# Fitting a minibinder to a probable Fe(2+)-trafficking protein

The surface that this binder covers is made of helices and neighbouring loops, with hydrophobic side chains lying among polar and positively charged ones. It belongs to the probable Fe(2+)-trafficking protein of Francisella tularensis subsp. tularensis.

Target sequence: MTKVFCKKYHQELDAIPFQPLPGELGKKIHNEISNKAWQAWLAHQTILINEYRLNLIEPKAKEFLKEEMHKFLFEGKEEKPEQFSEI

Starting minibinder, 91 residues: LRRRVDDALFLLRNLLAALRLRKNARPRRRLQRRVRRSIRLARAARRIVDANGLGDDDGPGEAARVVRRALRRIAAVQTPVINYLIYYPNQ

Co-folded model of the target and the binder:
């Protein structure tokens, strides 16, 4: 199992098995973010879509999610808001 | 569990609508088929929630376990479709 020094959790952790997204952004995530952090982002992304009722037809929804991904992975640890109701 | 099933159905329909805008027919049709099957699974889970009076909380019991398994299967479809729609070029 390949290891990466995860920038979100600041420790050596298992890498994402395959480049998770296309392009240079996908390469950066693959090199710098653990599979643990990536899975946490995927769960958070779904919560954001449901809580804000984002419509993925809209470019603004996609831009919002791209910005939230960058913040989540690279700008420090974010916890789920307590006002979210997880079901 | 009820809210989680309703949220899953909302998101699946959102994904299905967005997929109609994709130009490449082969991945579009493949993903639409997976999403439609997941919608049917979400509806079946909703019927189990209704028939067994399951609330919004996770609970013990066979009916709740069946619904949770369905939600896990649905999430496995939602995630790759979301990423496809946001990050992959529309070709």
């Amino acid at each position: 199992m390949t290891k990466v020094f995860c920038k979100k959790y600041h420790q050596e952790l298992d890498a994402i098995p395959f480049q998770p997204l296309p392009g240079e952004l996908g390469k950066k995530i693959h090199n710098e973010i653990s599979n643990k952090a990536w899975q946490a982002w995927l769960a958070h992304q779904t919560i954001l879509i449901n809580e804000y009722r984002l419509n993925l037809i809209e470019p603004k929804a996609k831009e919002f999610l791209k910005e939230e991904m960058h913040k989540f992975l690279f700008e420090g640890k974010e916890e789920k808001p307590e006002q979210f109701s997880e079901i | 569990l009820r809210r989680r099933v309703d949220d899953a159905l909302f998101l699946l329909r959102n994904l299905l609508a967005a997929l109609r805008l994709r130009k490449n027919a082969r991945p579009r049709r493949r993903l639409q088929r997976r999403v439609r099957r997941s919608i049917r699974l979400a509806r079946a889970a909703r019927r189990i929630v209704d028939a067994n009076g399951l609330g919004d909380d996770d609970g013990p019991g066979e009916a709740a376990r069946v619904v949770r398994r369905a939600l896990r299967r649905i999430a496995a479809v939602q995630t790759p479709v979301i990423n496809y729609l946001i990050y992959y070029p529309n070709q």

All structures are computed, and every effect on binding is a prediction drawn from the modelled interface, not a measurement.

The binder's first helix runs past target Ile49, Asn50 and the loop from Arg53 to Ile57. Its third helix lies against target Leu42, Gln45 and the stretch from Lys62 to Met69, ending near target Leu21 and Pro22. Each design is made from the template, the best design so far, and its substitutions are carried forward only if predicted binding improves.

## The helices facing target Ile49

The first design changes binder arginine 3 to leucine, at a first-helix position with no steady target contact. By the model's reckoning, this variant is a weaker binder than the template. Leucine finds no partner either, but the salt bridge from binder Asp7 to target Arg53 and the hydrogen bond from binder Asn83 to target Gln45 disappear, suggesting an indirect effect.

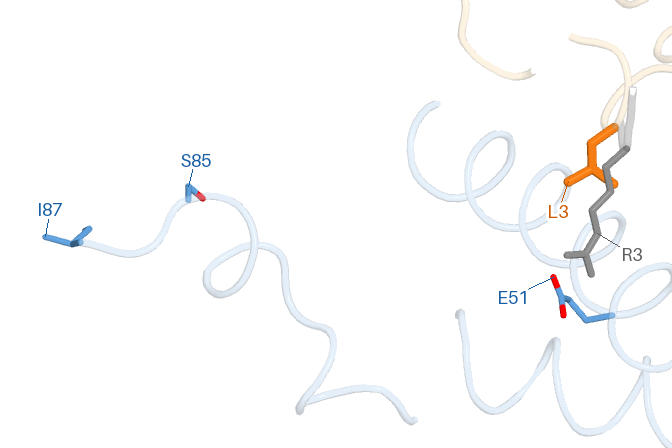
Binder arginine 3 to leucine, with the old side chain in gray, the new one in orange, and target Glu51, Ser85 and Ile87 in blue. The close-ups each come from a single predicted structure, whose polar contacts are dashed; only those that persist from model to model count as bonds in the text.

Changing binder isoleucine 82 to asparagine replaces a third-helix side chain that rests against target Gln45 and Ile49. The variant is expected to bind far less avidly than the template. Asparagine touches target Ile49 and Leu56, while binder Asp7 and Phe10 lose hold of target Arg53. An amide is probably costly to bury among these hydrocarbon side chains.

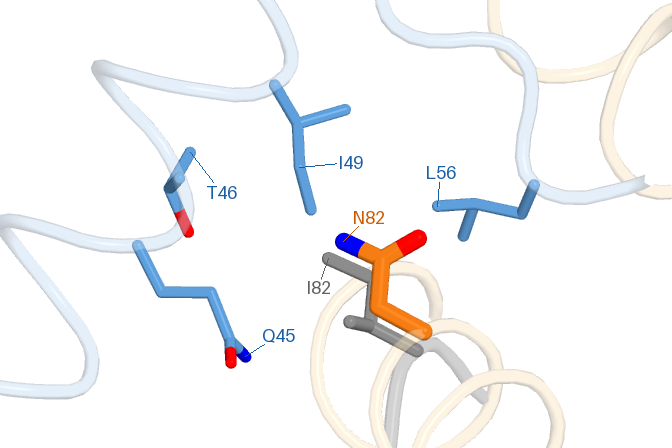
Binder isoleucine 82 to asparagine, with target Gln45, Thr46, Ile49 and Leu56.

## The target's Leu56 loop and Lys62 helix

The next design changes binder asparagine 14 to glutamine, leucine 41 to arginine and isoleucine 86 to valine. Asn14 hydrogen-bonds to the backbone of target Leu54 and Leu56, Leu41 makes no lasting contact, and Ile86 meets target Lys62, Leu65 and Lys66. Built from the template, the variant is predicted to be neither stronger nor weaker. Glutamine preserves the backbone bonds, while valine retains only target Lys62. Opposing effects could be hidden in this result.

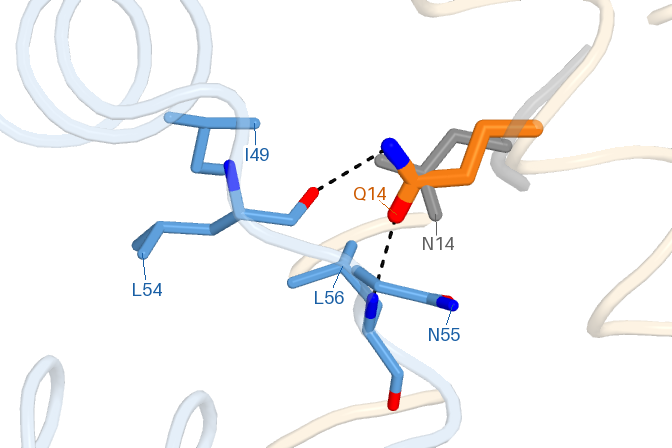
Binder asparagine 14 to glutamine, with target Ile49, Leu54, Asn55 and Leu56.

Binder arginine 3 to leucine now accompanies isoleucine 86 to glutamine, at the position facing target Lys62, Leu65 and Lys66. Introduced into the template, the pair produces a large loss in computed binding. Glutamine hydrogen-bonds with target Lys62 but leaves Lys66, and binder Asn83 loses its original partners. A polar group may suit this patch poorly, although the substitution at position 3 is already unfavorable alone.

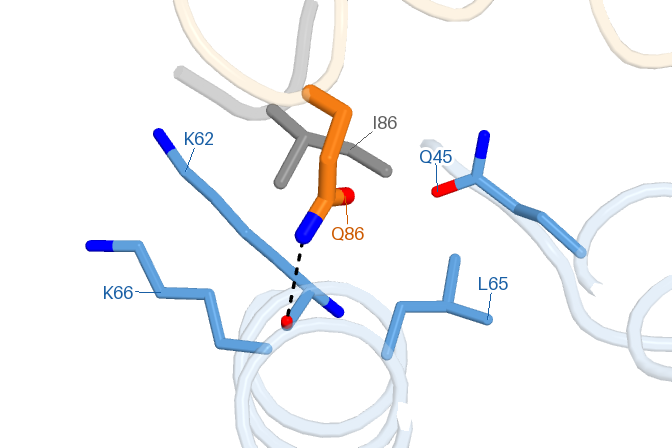
Binder isoleucine 86 to glutamine, with target Gln45, Lys62, Leu65 and Lys66.

Another design changes binder arginine 4 to valine and asparagine 14 to valine. Arg4 only grazes target Ile87, whereas Asn14 bonds to the backbone of the target loop. The predicted effect on binding, judged against the template, is a large reduction. The binder can no longer be placed reliably, so its contacts are unknown. Valine's side chain cannot form hydrogen bonds, a plausible cause at position 14, but neither substitution is tested alone.

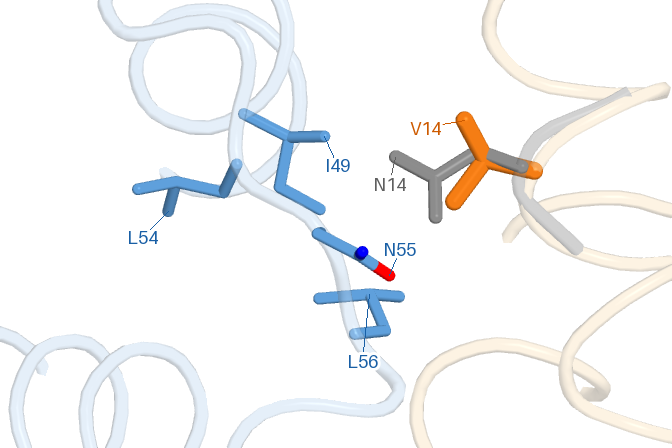
Binder asparagine 14 to valine, with target Ile49, Leu54, Asn55 and Leu56.

## The end of the binder's third helix

Changing binder asparagine 83 to leucine removes an amide that touches target Leu21 and hydrogen-bonds to target Gln45. By the model's reckoning, the variant is a stronger binder, and it becomes the template. Leucine keeps target Leu21 and adds Leu42. Covering these hydrophobic side chains appears to be worth more than the hydrogen bond, for which water also competes.

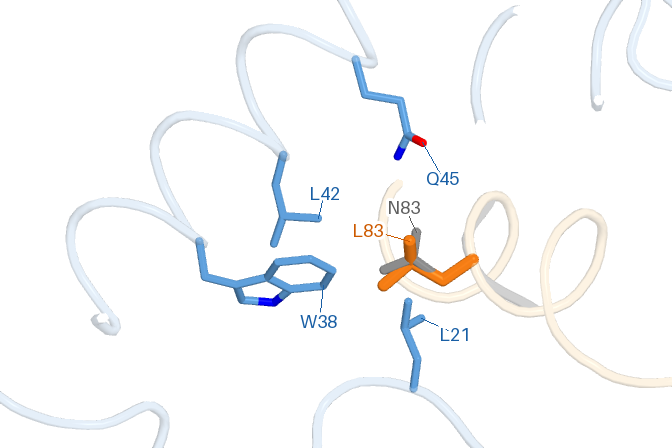
Binder asparagine 83 to leucine, with target Leu21, Trp38, Leu42 and Gln45.

The next substitutions are binder leucine 31 to phenylalanine, leucine 85 to isoleucine and isoleucine 86 to valine. Leu31, in the second helix, has no steady partner, Leu85 brushes target Leu56 and Lys62, and Ile86 now lies against target Leu65 and Lys66. The variant is predicted to bind slightly more avidly than the template, and all three substitutions are carried forward.

Valine reaches target Lys62 as well as Leu65 and Lys66, while positions 31 and 85 gain nothing. Binder Leu83 also meets target Trp38, and binder Tyr87 hydrogen-bonds to target Gln45. The smaller valine may let the helix settle closer, though its contribution is not isolated.

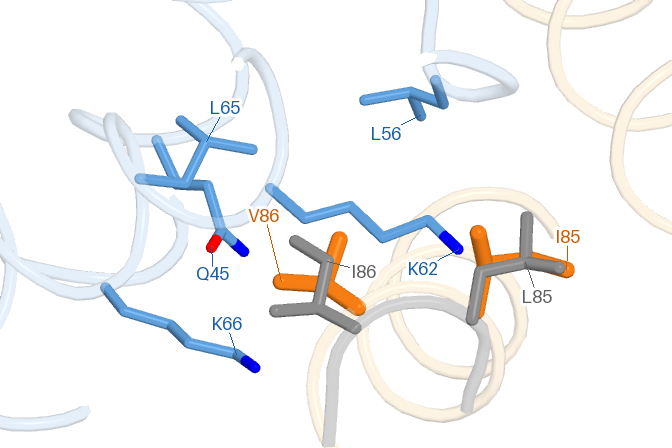
Binder isoleucine 86 to valine and leucine 85 to isoleucine, with target Gln45, Leu56, Lys62, Leu65 and Lys66.

## Across the binder's two contact helices

Binder asparagine 14 to glutamine returns, together with isoleucine 48 to valine and alanine 76 to proline. Of the old residues, only Asn14 steadily contacts the target, at Leu54 and Leu56. Set beside the template, the variant is computed to be the weaker binder. Glutamine loses the bond to target Leu54, and proline may also disturb the third helix.

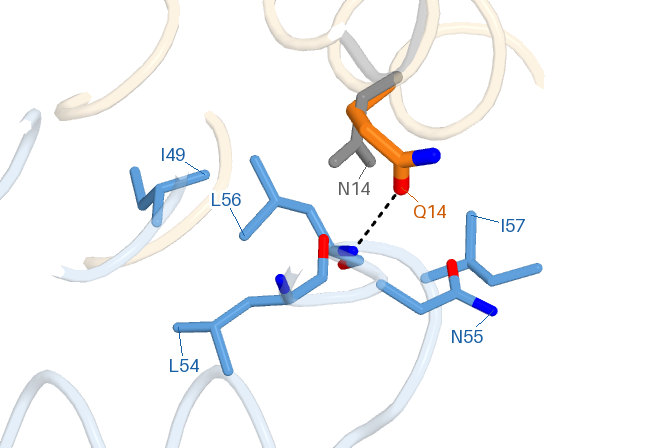
Binder asparagine 14 to glutamine, with target Ile49 and Leu54 through Ile57.

Another design changes binder leucine 11 to tyrosine, threonine 79 to leucine and valine 86 to leucine. Their target partners are, respectively, Ile49, Leu42, and the patch of Lys62, Leu65 and Lys66. In the template, these substitutions produce a loss in predicted binding. Tyrosine adds target Thr46, Leu79 keeps its partner, and Leu86 trades packing against target Lys66 for a backbone hydrogen bond. Binder Tyr87 loses target Gln45, so the added bulk may shift the helices.

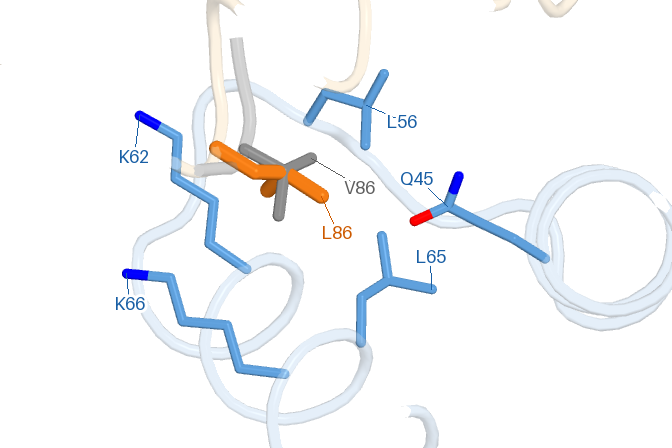
Binder valine 86 to leucine, with target Gln45, Leu56, Lys62, Leu65 and Lys66.

Next come binder aspartate 7 to tyrosine, phenylalanine 10 to aspartate and alanine 17 to valine. Asp7 touches target Asn50 and forms a salt bridge with target Arg53, Phe10 lies against that arginine, and Ala17 meets target Ile57. Judged against the template, the modelled effect is about neutral. Tyrosine keeps only target Asn50, Asp10 has no steady partner, and valine just grazes target Ile57. The contacts do not explain why these losses cost so little.

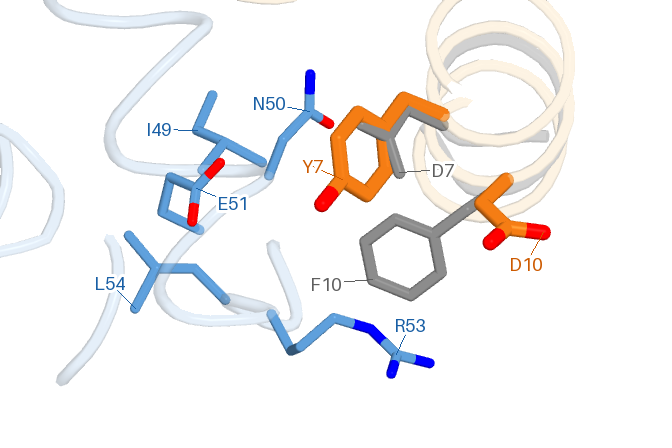
Binder aspartate 7 to tyrosine and phenylalanine 10 to aspartate, with target Ile49, Asn50 and Arg53.

Binder asparagine 14 to glutamine is now made alone, where the old amide bonds to the backbone of target Leu54 and Leu56. By the model's reckoning, the variant binds more weakly than the template. The bonds survive, but binder Ala17 and Ala18 lose target Ile57 and Leu56, and binder Arg22 approaches the like-charged target Lys62. The extra methylene probably displaces the helix from the loop, a cost that other substitutions may have masked in the earlier neutral design.

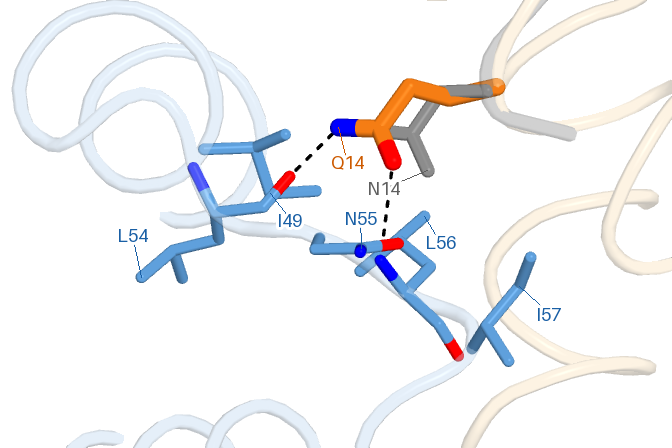
Binder asparagine 14 to glutamine, with target Leu54, Asn55, Leu56 and Ile57.

The following design changes binder aspartate 7 to arginine, phenylalanine 10 to arginine and valine 86 to leucine. Asp7 and Phe10 engage target Arg53, and Val86 sits on target Lys62, Leu65 and Lys66. The variant is predicted to bind less avidly than the template. The salt bridge is gone, binder Arg10 brings positive charge close to target Arg53, and leucine leaves target Lys66. Repulsion and crowding may both contribute.

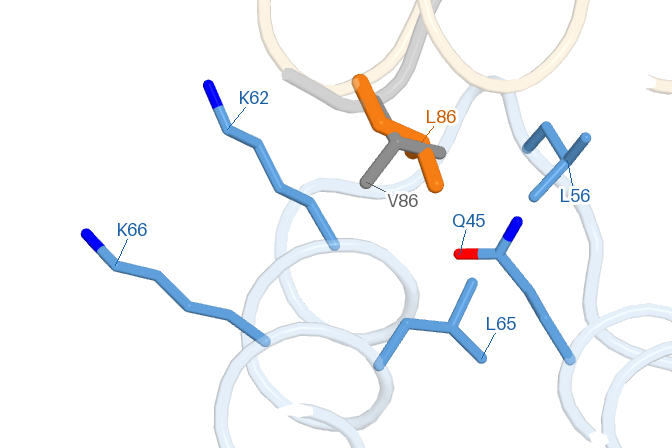
Binder valine 86 to leucine, with target Lys62, Leu65 and Lys66.

## The surface at target Leu42

Changing binder threonine 79 to glutamine lengthens a third-helix side chain that rests on target Leu42. The resulting variant is predicted to bind neither more strongly nor more weakly than the template. Glutamine keeps the same contact, and its extra reach apparently finds nothing useful.

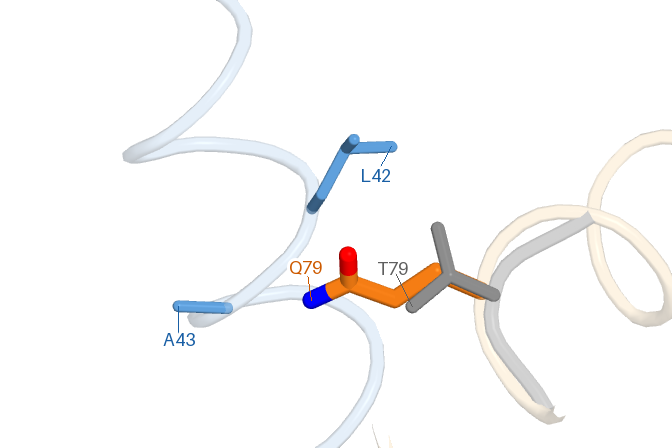
Binder threonine 79 to glutamine, with target Leu42 and Ala43.

Binder threonine 79 to glutamate puts a negative charge at the same contact with target Leu42. Introduced into the template, it produces no net change in computed binding. Glutamate still touches that leucine, though binder Ala17 and Tyr87 lose some packing. The position seems tolerant, perhaps because a polar tip can remain in water.

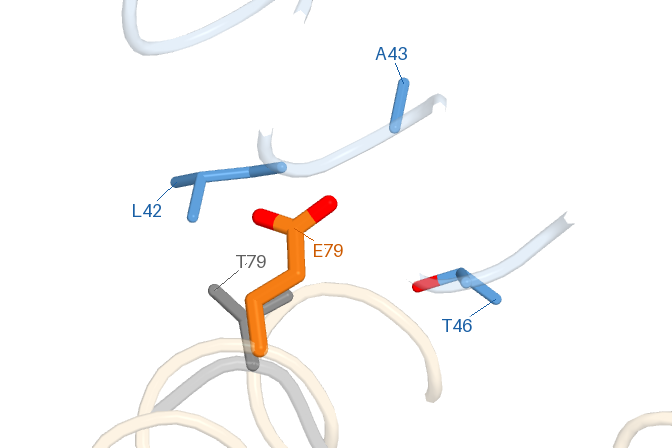
Binder threonine 79 to glutamate, with target Leu42, Ala43 and Thr46.

## The target loops at Arg53 and Pro22

The next design changes binder aspartate 7 to leucine, phenylalanine 10 to aspartate and alanine 18 to valine. Asp7 and Phe10 hold target Arg53, and Ala18 touches target Leu56. The expected effect on binding, relative to the template, is a reduction. Leucine keeps only target Asn50, and aspartate again finds no partner. Valine adds target Ile57, but binder Leu11, Asn14 and Ala17 lose packing. Since losing the Arg53 contacts was tolerated before, bulk at position 18 is a possible cause, though unproven.

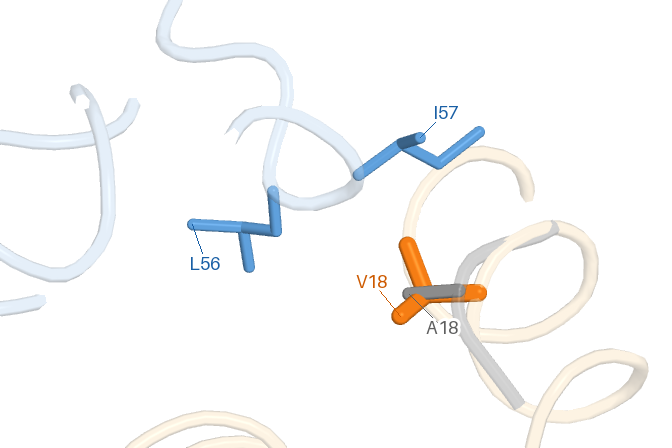
Binder alanine 18 to valine, with target Leu56 and Ile57.

Binder phenylalanine 10 to tryptophan and tyrosine 88 to phenylalanine alter the rings lying against target Arg53 and Pro22, respectively. The variant is expected to bind slightly more avidly than the template, which it replaces. Tryptophan spans target Ile49 and Arg53, phenylalanine keeps target Pro22, and binder Ala18 gains target Ile57. The broader indole ring may cover more nonpolar surface, but either substitution could be responsible.

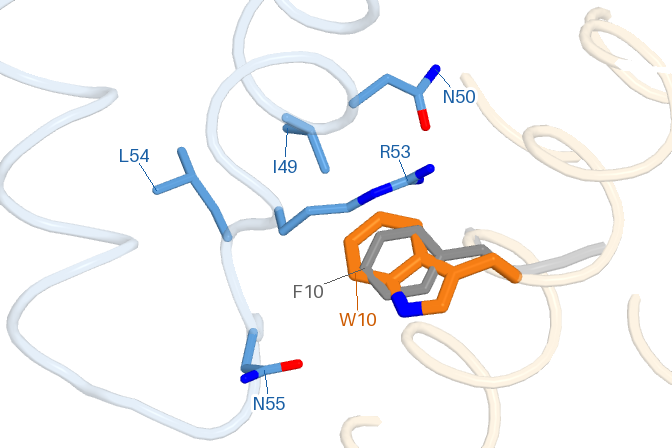
Binder phenylalanine 10 to tryptophan, with target Ile49, Asn50, Arg53 and Leu54.

## The whole interface

This last template is the best design overall and is predicted to bind far better than the starting one. Its new residues are Trp10, Phe31, Leu83, Ile85, Val86 and Phe88.

Final sequence: LRRRVDDALWLLRNLLAALRLRKNARPRRRFQRRVRRSIRLARAARRIVDANGLGDDDGPGEAARVVRRALRRIAAVQTPVILYIVYFPNQ

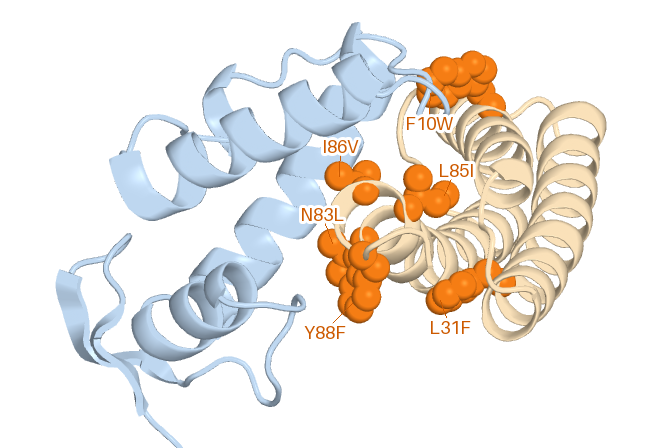
The final complex, with the target in pale blue, the binder in pale orange and the side chains that differ from the start as orange spheres.

On the binder's third helix, the predictions favor a hydrophobic face: isoleucine at 82 against target Ile49, leucine at 83 against target Trp38 and Leu42, and, less certainly, compact valine at 86 against target Lys62, Leu65 and Lys66. Binder Tyr87, never varied, covers target Leu21 and Met69 and bonds to Gln45, while an aromatic residue at binder position 88 meets target Pro22. Binder position 79 accepts several polar side chains.

On the first helix, they favor asparagine at 14 for bonding to the target loop's backbone. The best design also has alanines at 17 and 18, with aspartate at 7 and a large aromatic ring at 10 beside target Arg53, although that pair can be replaced in some combinations. The predictions argue against asparagine at 82, glutamine at 14 and leucine at 3. Evidence from combined substitutions also cautions against valine at 14, glutamine or leucine at 86, and positive charge next to target Arg53.